# Mutating a minibinder against a bacterial methionyl-tRNA formyltransferase-like protein

Our target is a bacterial methionyl-tRNA formyltransferase-like protein.

Target sequence: MDELSRILKVATAGIEWPYFHLNIDGGDPVFRERVYCYELYHQMRNNWPNESEFILNGEIDKSAHPVLRALGADHVKPDLLVHTPGNMAGNYAIIEVKHSTENAGIRKDLNTLDLFVRRVGYRRAIYLIYGQGADANGVEKIMTVAREFHELVPIELWLHHDVGQPASCKISL

Starting binder: NAARLARVREMIDQVRYVIQQILMAIMAVDMEEEELGAAATGEERRRLAEERRELQEMFAVQSERLDRLLAMEARLAQ

Modelled complex:
């Protein structure tokens, strides 16, 4: 098992109930995803080896490229994106975290992950589903949407269903 | 020549960084749209749609530039 996958399993197992929240009462799902993502980043940092080839970045550099400054993009919210750029290997992994499994959202997420691999050069794309939707029905829905793509890059589907248990890679799409 | 190839590769890295920032901005627009949900006003919906369109246009421009640079890299690397 590679280093990132091991760290991800340990980190997800450490996420406690206040950060791991199901949208049972109709609360704000974006707020809950953000809380999960902050804690995931914290847990990954705590378990990151000192001698790792890669570094963990949980936030996009807000220094404006001229193109992005013209659009006011320096208020971008990168909290849902965890990526591990390497100084010698370049872009290693992008992790997108999702609680909800609606078809339109899945399609957007898979398209974004595909572009990060194809156009930006990331070597791994990880789609991490947590909470109640991280079950067999959620997997089937995601796979159905993935089949709509003519030629989708490999995307690792990780499921984190239960508090206190590690997430696991269920399938590569 | 080696100097030209190294310069092209540097330009590729620069364009890929810009594309990454554009994709992150699109994700931020998507997140704001989800946060607003059914409560979004017509004005808010039009603003987000305009921002997305502008970002998608920027993506298309940079993506075309990347394609040209990759083709140039391939020719110089022969």
């Amino acid at each position: 098992m590679d280093e990132l996958s091991r760290i991800l399993k340990v980190a997800t197992a450490g996420i406690e109930w206040p950060y791991f929240h199901l949208n049972i009462d109709g609360g704000d799902p974006v707020f809950r995803e953000r809380v999960y993502c902050y804690e995931l980043y914290h847990q990954m940092r705590n378990n990151w080896p000192n001698e790792s080839e890669f570094i963990l970045n949980g936030e996009i550099d807000k220094s404006a490229h001229p193109v992005l400054r013209a659009l006011g993009a320096d208020h971008v919210k990168p909290d849902l994106l965890v990526h591990t750029p390497g100084n010698m290997a370049g872009n290693y992994a992008i992790i997108e975290v999702k609680h909800s499994t609606e078809n339109a959202g899945i399609r957007k997420d898979l398209n974004t992950l595909d572009l990060f691999v194809r156009r930006v050069g990331y070597r791994r794309a990880i789609y991490l589903i947590y909470g109640q939707g991280a079950d067999a029905n959620g997997v089937e829905k995601i796979m159905t949407v993935a089949r709509e793509f003519h030629e989708l890059v490999p995307i690792e589907l990780w499921l984190h269903h239960d508090v206190g248990q590690p997430a696991s890679c269920k399938i590569s799409l | 020549n080696a100097a030209r190839l190294a310069r092209v590769r540097e330009m590729i890295d620069q364009v890929r960084y810009v594309i990454q920032q554009i994709l992150m901005a699109i994700m931020a627009v998507d997140m704001e749209e989800e946060e607003l949900g059914a409560a979004a006003t017509g004005e808010e919906r039009r603003r987000l749609a305009e921002e997305r369109r502008e970002l998608q246009e920027m993506f298309a421009v940079q993506s075309e530039r990347l394609d040209r640079l990759l083709a140039m890299e391939a020719r110089l690397a022969q």

Every structure and binding effect here is predicted by computer, not measured in a laboratory.

## 1. Q20->M and Q21->H

With Q20->M and Q21->H in place, the binder is predicted to underperform the template, our best design so far, which is now the starting binder. In binder helix 1, Q20 lies against target F116 and V120 and hydrogen-bonds to Y122. Methionine keeps the greasy contacts but loses Y122, while H21 gives up target L68. Binder R16 also loses its hydrogen bond to the target R119 backbone. We keep the template.

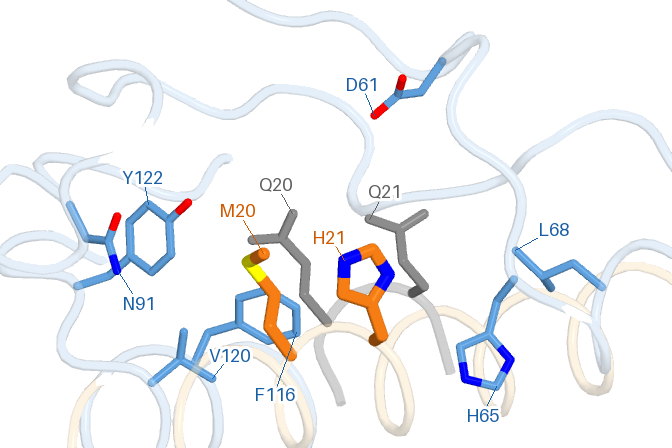
Q20->M and Q21->H near target L68, F116, V120 and Y122, with old side chains gray, new ones orange and target residues blue. Each close-up shows one of several predicted models, with close polar atoms joined by dashes; some don't hold up in repeat predictions, and the text doesn't count them.

## 2. M31->F and E33->R

The binder bearing M31->F and E33->R, both in helix 1, is predicted to engage the target less tightly than the template does. Phenylalanine trades methionine's contacts with target V30, K77 and L80 for R34. Arginine reverses a charge and breaks the salt bridge to target K108, a plausible cost. The R16 backbone bond goes again, and we keep neither mutation.

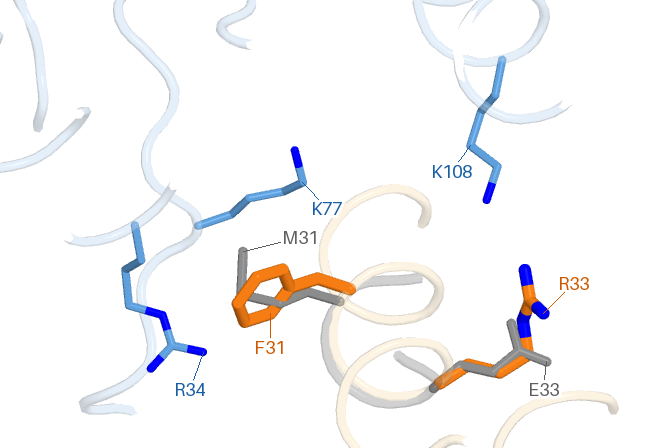
M31->F and E33->R with target R34, K77 and K108, the old binder overlaid on the new pose.

## 3. M24->Y and E35->F

If you make M24->Y and E35->F in helix 1, predicted binding goes down. Tyrosine retains target L81 and F116 but swaps I60 for K77 and P78. Phenylalanine abandons target V30 and the R34 salt bridge for L71. The binder moves, perhaps to fit the rings, and loses its R16 backbone bond and E33 salt bridge. The template stands.

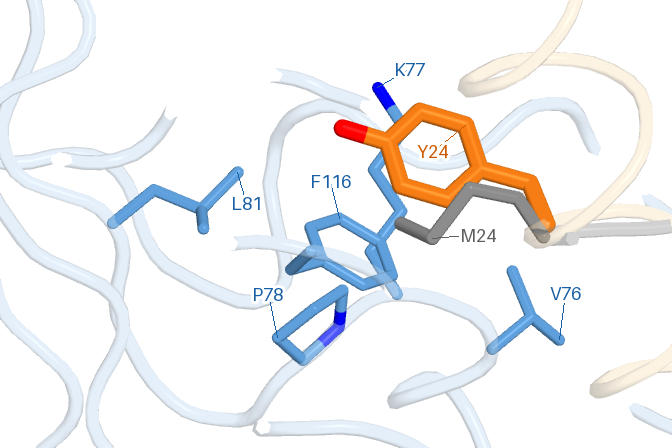
M24->Y among target K77, P78, L81 and F116, the old binder overlaid on the new pose.

## 4. F59->Y and L66->P

Here we examine F59->Y and L66->P, in helix 2. Predicted binding is greatly diminished. F59 rests on target L115 and L66 on R119, whereas their replacements only graze the target. Proline lacks the backbone NH a helix needs, so I suspect it, though tyrosine's hydroxyl may also fit poorly. We discard both.

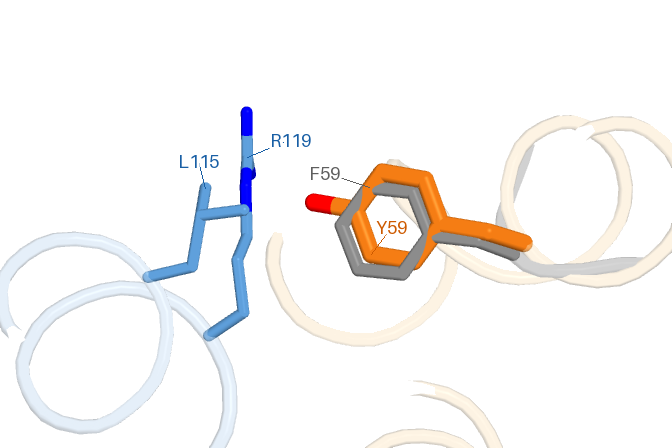
F59->Y beside target L115 and R119.

## 5. M27->D and S63->T

With the template as the baseline, M27->D and S63->T sharply lower predicted affinity. M27, in helix 1, touches target T112 and F116, and S63, in helix 2, hydrogen-bonds to R119. The variant cannot be placed reliably, so we have no new contacts to read. Aspartate may clash electrostatically with nearby target D79 and E96, and branched threonine may strain the helix. Neither stays.

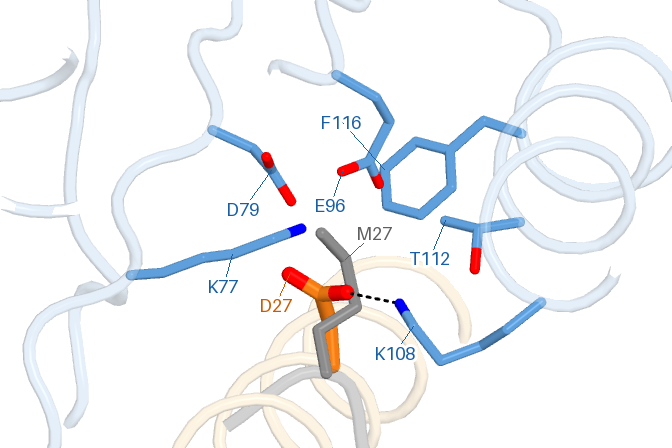
M27->D amid target D79, E96, T112 and F116.

## 6. M24->G and M27->H

For M24->G and M27->H, predicted binding is lower. The methionines together cover target I60, L81, T112 and F116. Glycine has no side chain and tends to loosen helices, and histidine merely brushes target K77, P78, E96 and T112. Lost packing is the likely cost, and the template is unchanged.

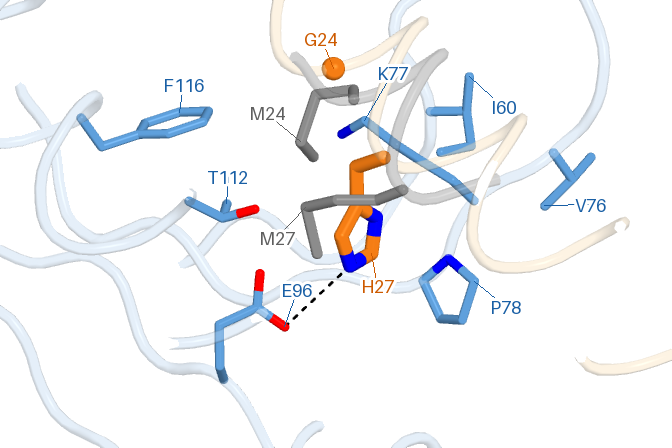
M24->G and M27->H near target I60, K77, E96, T112 and F116.

## 7. R16->M and L23->F

With R16->M and L23->F in helix 1, the binder is predicted to underperform the template badly. R16 touches target V120 and bonds to the R119 backbone, which methionine's side chain cannot do. L23 nestles against target L115 and F116, where a ring may be too bulky. No trustworthy arrangement emerges to test either idea, and we drop both.

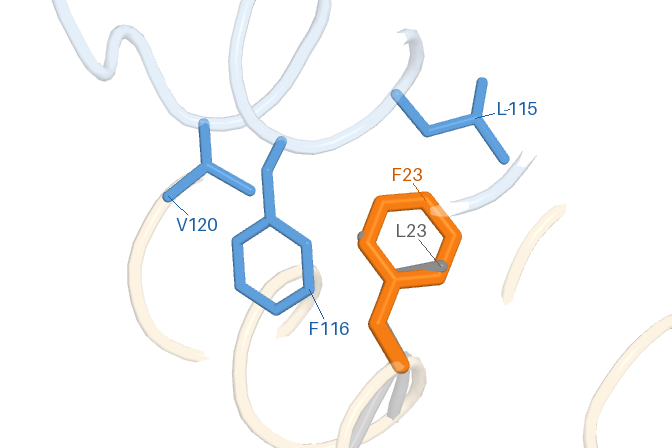
L23->F by target L115, F116 and V120, the variant overlaid on the earlier design's pose.

## 8. I22->V and E34->I

The binder bearing I22->V and E34->I, also in helix 1, is expected to engage the target far less tightly than the template does. I22 only skims target L68, and valine has no lasting contact. Isoleucine removes the salt bridge to target K98, and binder E33 loses K108 too. The lost charge pairing seems the likelier cause. We keep the template.

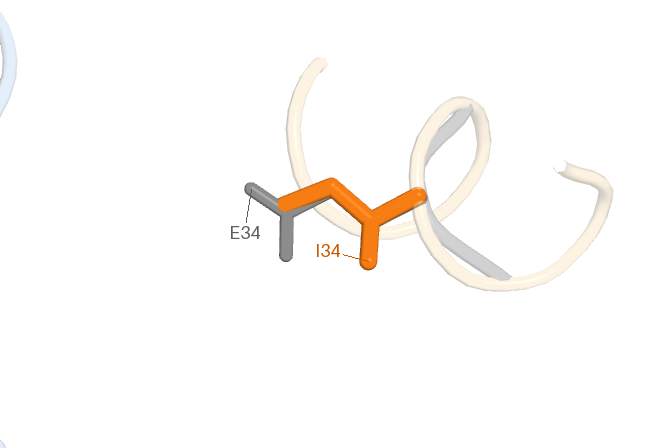
E34->I, the old binder overlaid on the new pose, with no target residue close enough to draw.

## 9. R16->F and R52->F

If you make R16->F and R52->F, predicted binding goes down steeply. R52, in helix 2, sits near the like charge of target K108, so you might expect removing it to help. But phenylalanine at 16 cannot make arginine's bond to the target backbone. The modelled complex is too uncertain to separate these effects, and both mutations go.

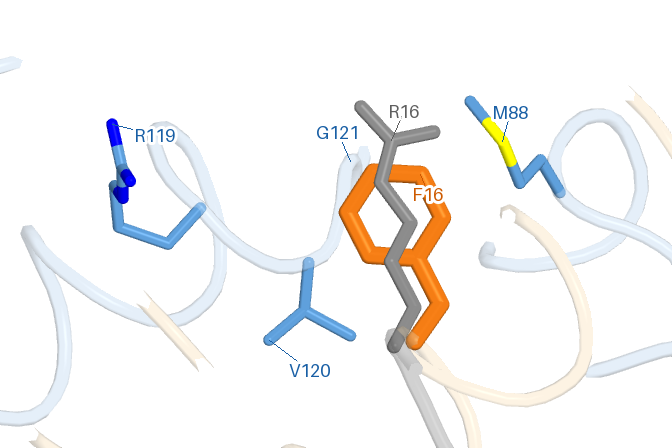
R16->F near target M88, R119 and V120.

## 10. M31->Q and E51->Q

Here we examine M31->Q in helix 1 and E51->Q in helix 2. Predicted binding is enhanced. Q31 keeps target K77 but leaves V30 and L80, and Q51 lightly touches L71, where glutamate had no stable partner. The binder resettles, with its M27 reaching target D79 and its Q21 leaving L68. These contacts do not clearly explain the gain. This variant becomes the template.

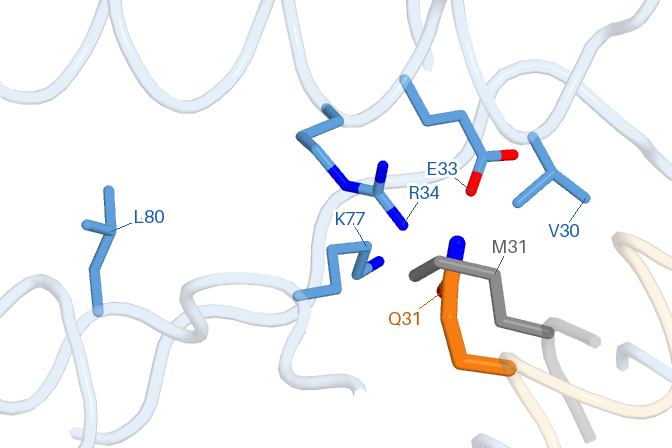
M31->Q near target V30, K77 and L80.

## 11. M27->Q and E54->L

With the new template as the baseline, M27->Q and E54->L raise predicted affinity. Q27 keeps target T112, lets go of D79 and F116, and hydrogen-bonds to E96. Its neutral amide may suit this acidic neighborhood, with more reach than histidine and without aspartate's charge. In helix 2, L54 just grazes target V67, replacing a glutamate that now has no regular contact. Binder A28 also gains target V76. We carry both mutations forward.

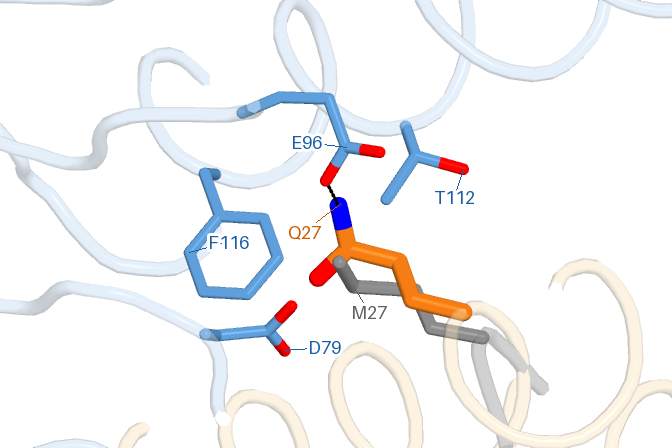
M27->Q with target D79, E96, T112 and F116.

## 12. R16->Y and M58->Y

For R16->Y and M58->Y, predicted binding is much lower. We remove the arginine that bonds to the target R119 backbone, along with a helix 2 methionine lying against target V67. Once more, replacing R16 comes with no dependable placement of the binder. That implicates the arginine, although a second mutation always accompanies it. The template stays.

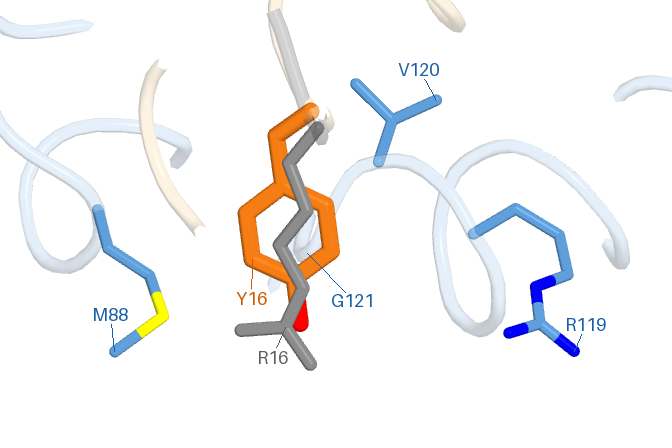
R16->Y near target M88, R119 and V120.

## 13. E33->Y and E35->H

With E33->Y and E35->H in place, the binder is predicted to fall far short of the template. The salt bridges these glutamates make with target K108 and R34 disappear. Tyrosine finds no consistent partner, and histidine leans on target V30. Binder D30 and E34 pair with K108 instead, apparently without compensating, and Q31 loses target K77. We keep the glutamates.

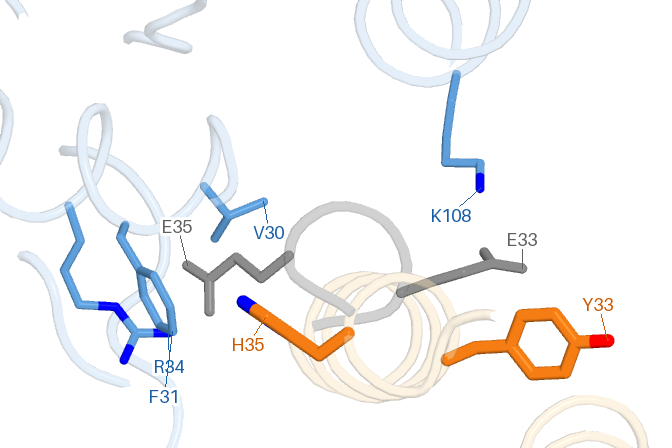
E33->Y and E35->H with target V30, R34 and K108.

## 14. A28->I and E32->I

The binder bearing A28->I and E32->I, in helix 1, is predicted to engage the target more tightly than the template does. A28 reaches only target V76, while isoleucine adds H65, V67 and L68. E32 has no persistent contact, while I32 meets target L71 and A73. From helix 2, L48 and Q51 gain target L71 and A70, respectively. Covering this largely hydrophobic patch probably explains the gain, and we adopt both.

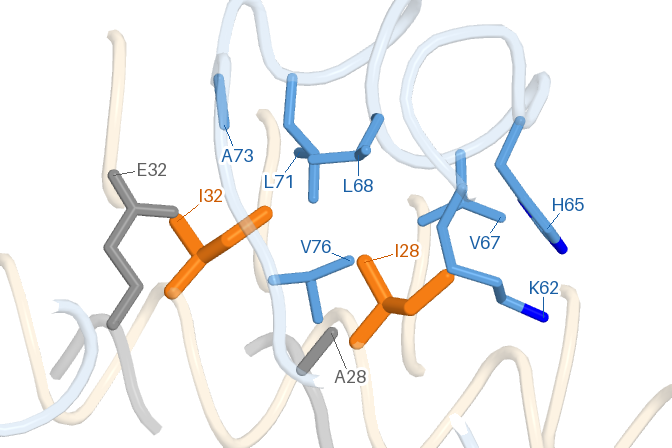
A28->I and E32->I against target H65, V67, L68, L71, A73 and V76.

## 15. Y17->I and L48->Y

If you make Y17->I in helix 1 and L48->Y in helix 2, predicted binding goes down. Position 17 still touches target M88, and 48 still touches L71. The cost may lie elsewhere: binder Q20 loses its packing against target Y122, E33 its bridge to K108, and Q51 its contact with A70. We keep the template.

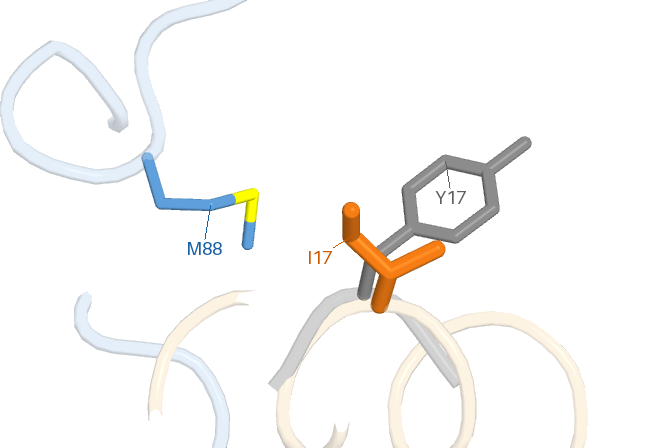
Y17->I beside target M88.

## What this target wants

The best design is variant 14, carrying M27->Q, A28->I, M31->Q, E32->I, E51->Q and E54->L. It is predicted to bind far better than the starting binder, with a confidently modelled interface.

Final binder: NAARLARVREMIDQVRYVIQQILMAIQIVDQIEEELGAAATGEERRRLAEQRRLLQEMFAVQSERLDRLLAMEARLAQ

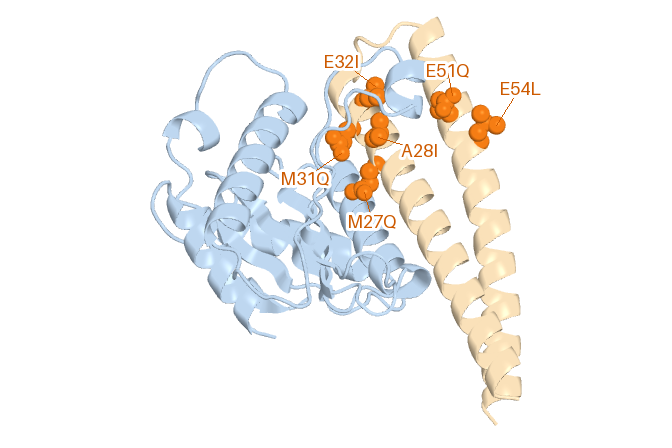
The final complex, with the target pale blue, the binder pale orange and side chains that differ from the start as orange spheres.

Mutations come in pairs here, so individual preferences are inferences. Around target L115 through Y122, the predictions favor keeping binder R16 and Q20 for hydrogen bonds, L23, F59 and L66 for packing, and S63 and D67 to hold target R119.

In the middle of helix 1, they favor methionine at 24 and neutral glutamines at 27 and 31, which in the final model hydrogen-bond to target E96 and the K77 backbone. Isoleucines at 28 and 32, supported by binder L48, suit the target patch from H65 to V76.

They also favor glutamates at binder 33 and 34, pairing with target K108 and K98. Glutamate at 35 fares better than the rings tried, although its bridge to target R34 is absent from the final model.

Finally, the predictions argue against replacing R16, putting an acid at 27, introducing proline or glycine into the helices, or adding aromatic rings at the positions tried. They favor aliphatic side chains where the target is greasy, and matched polar or charged partners where it is not.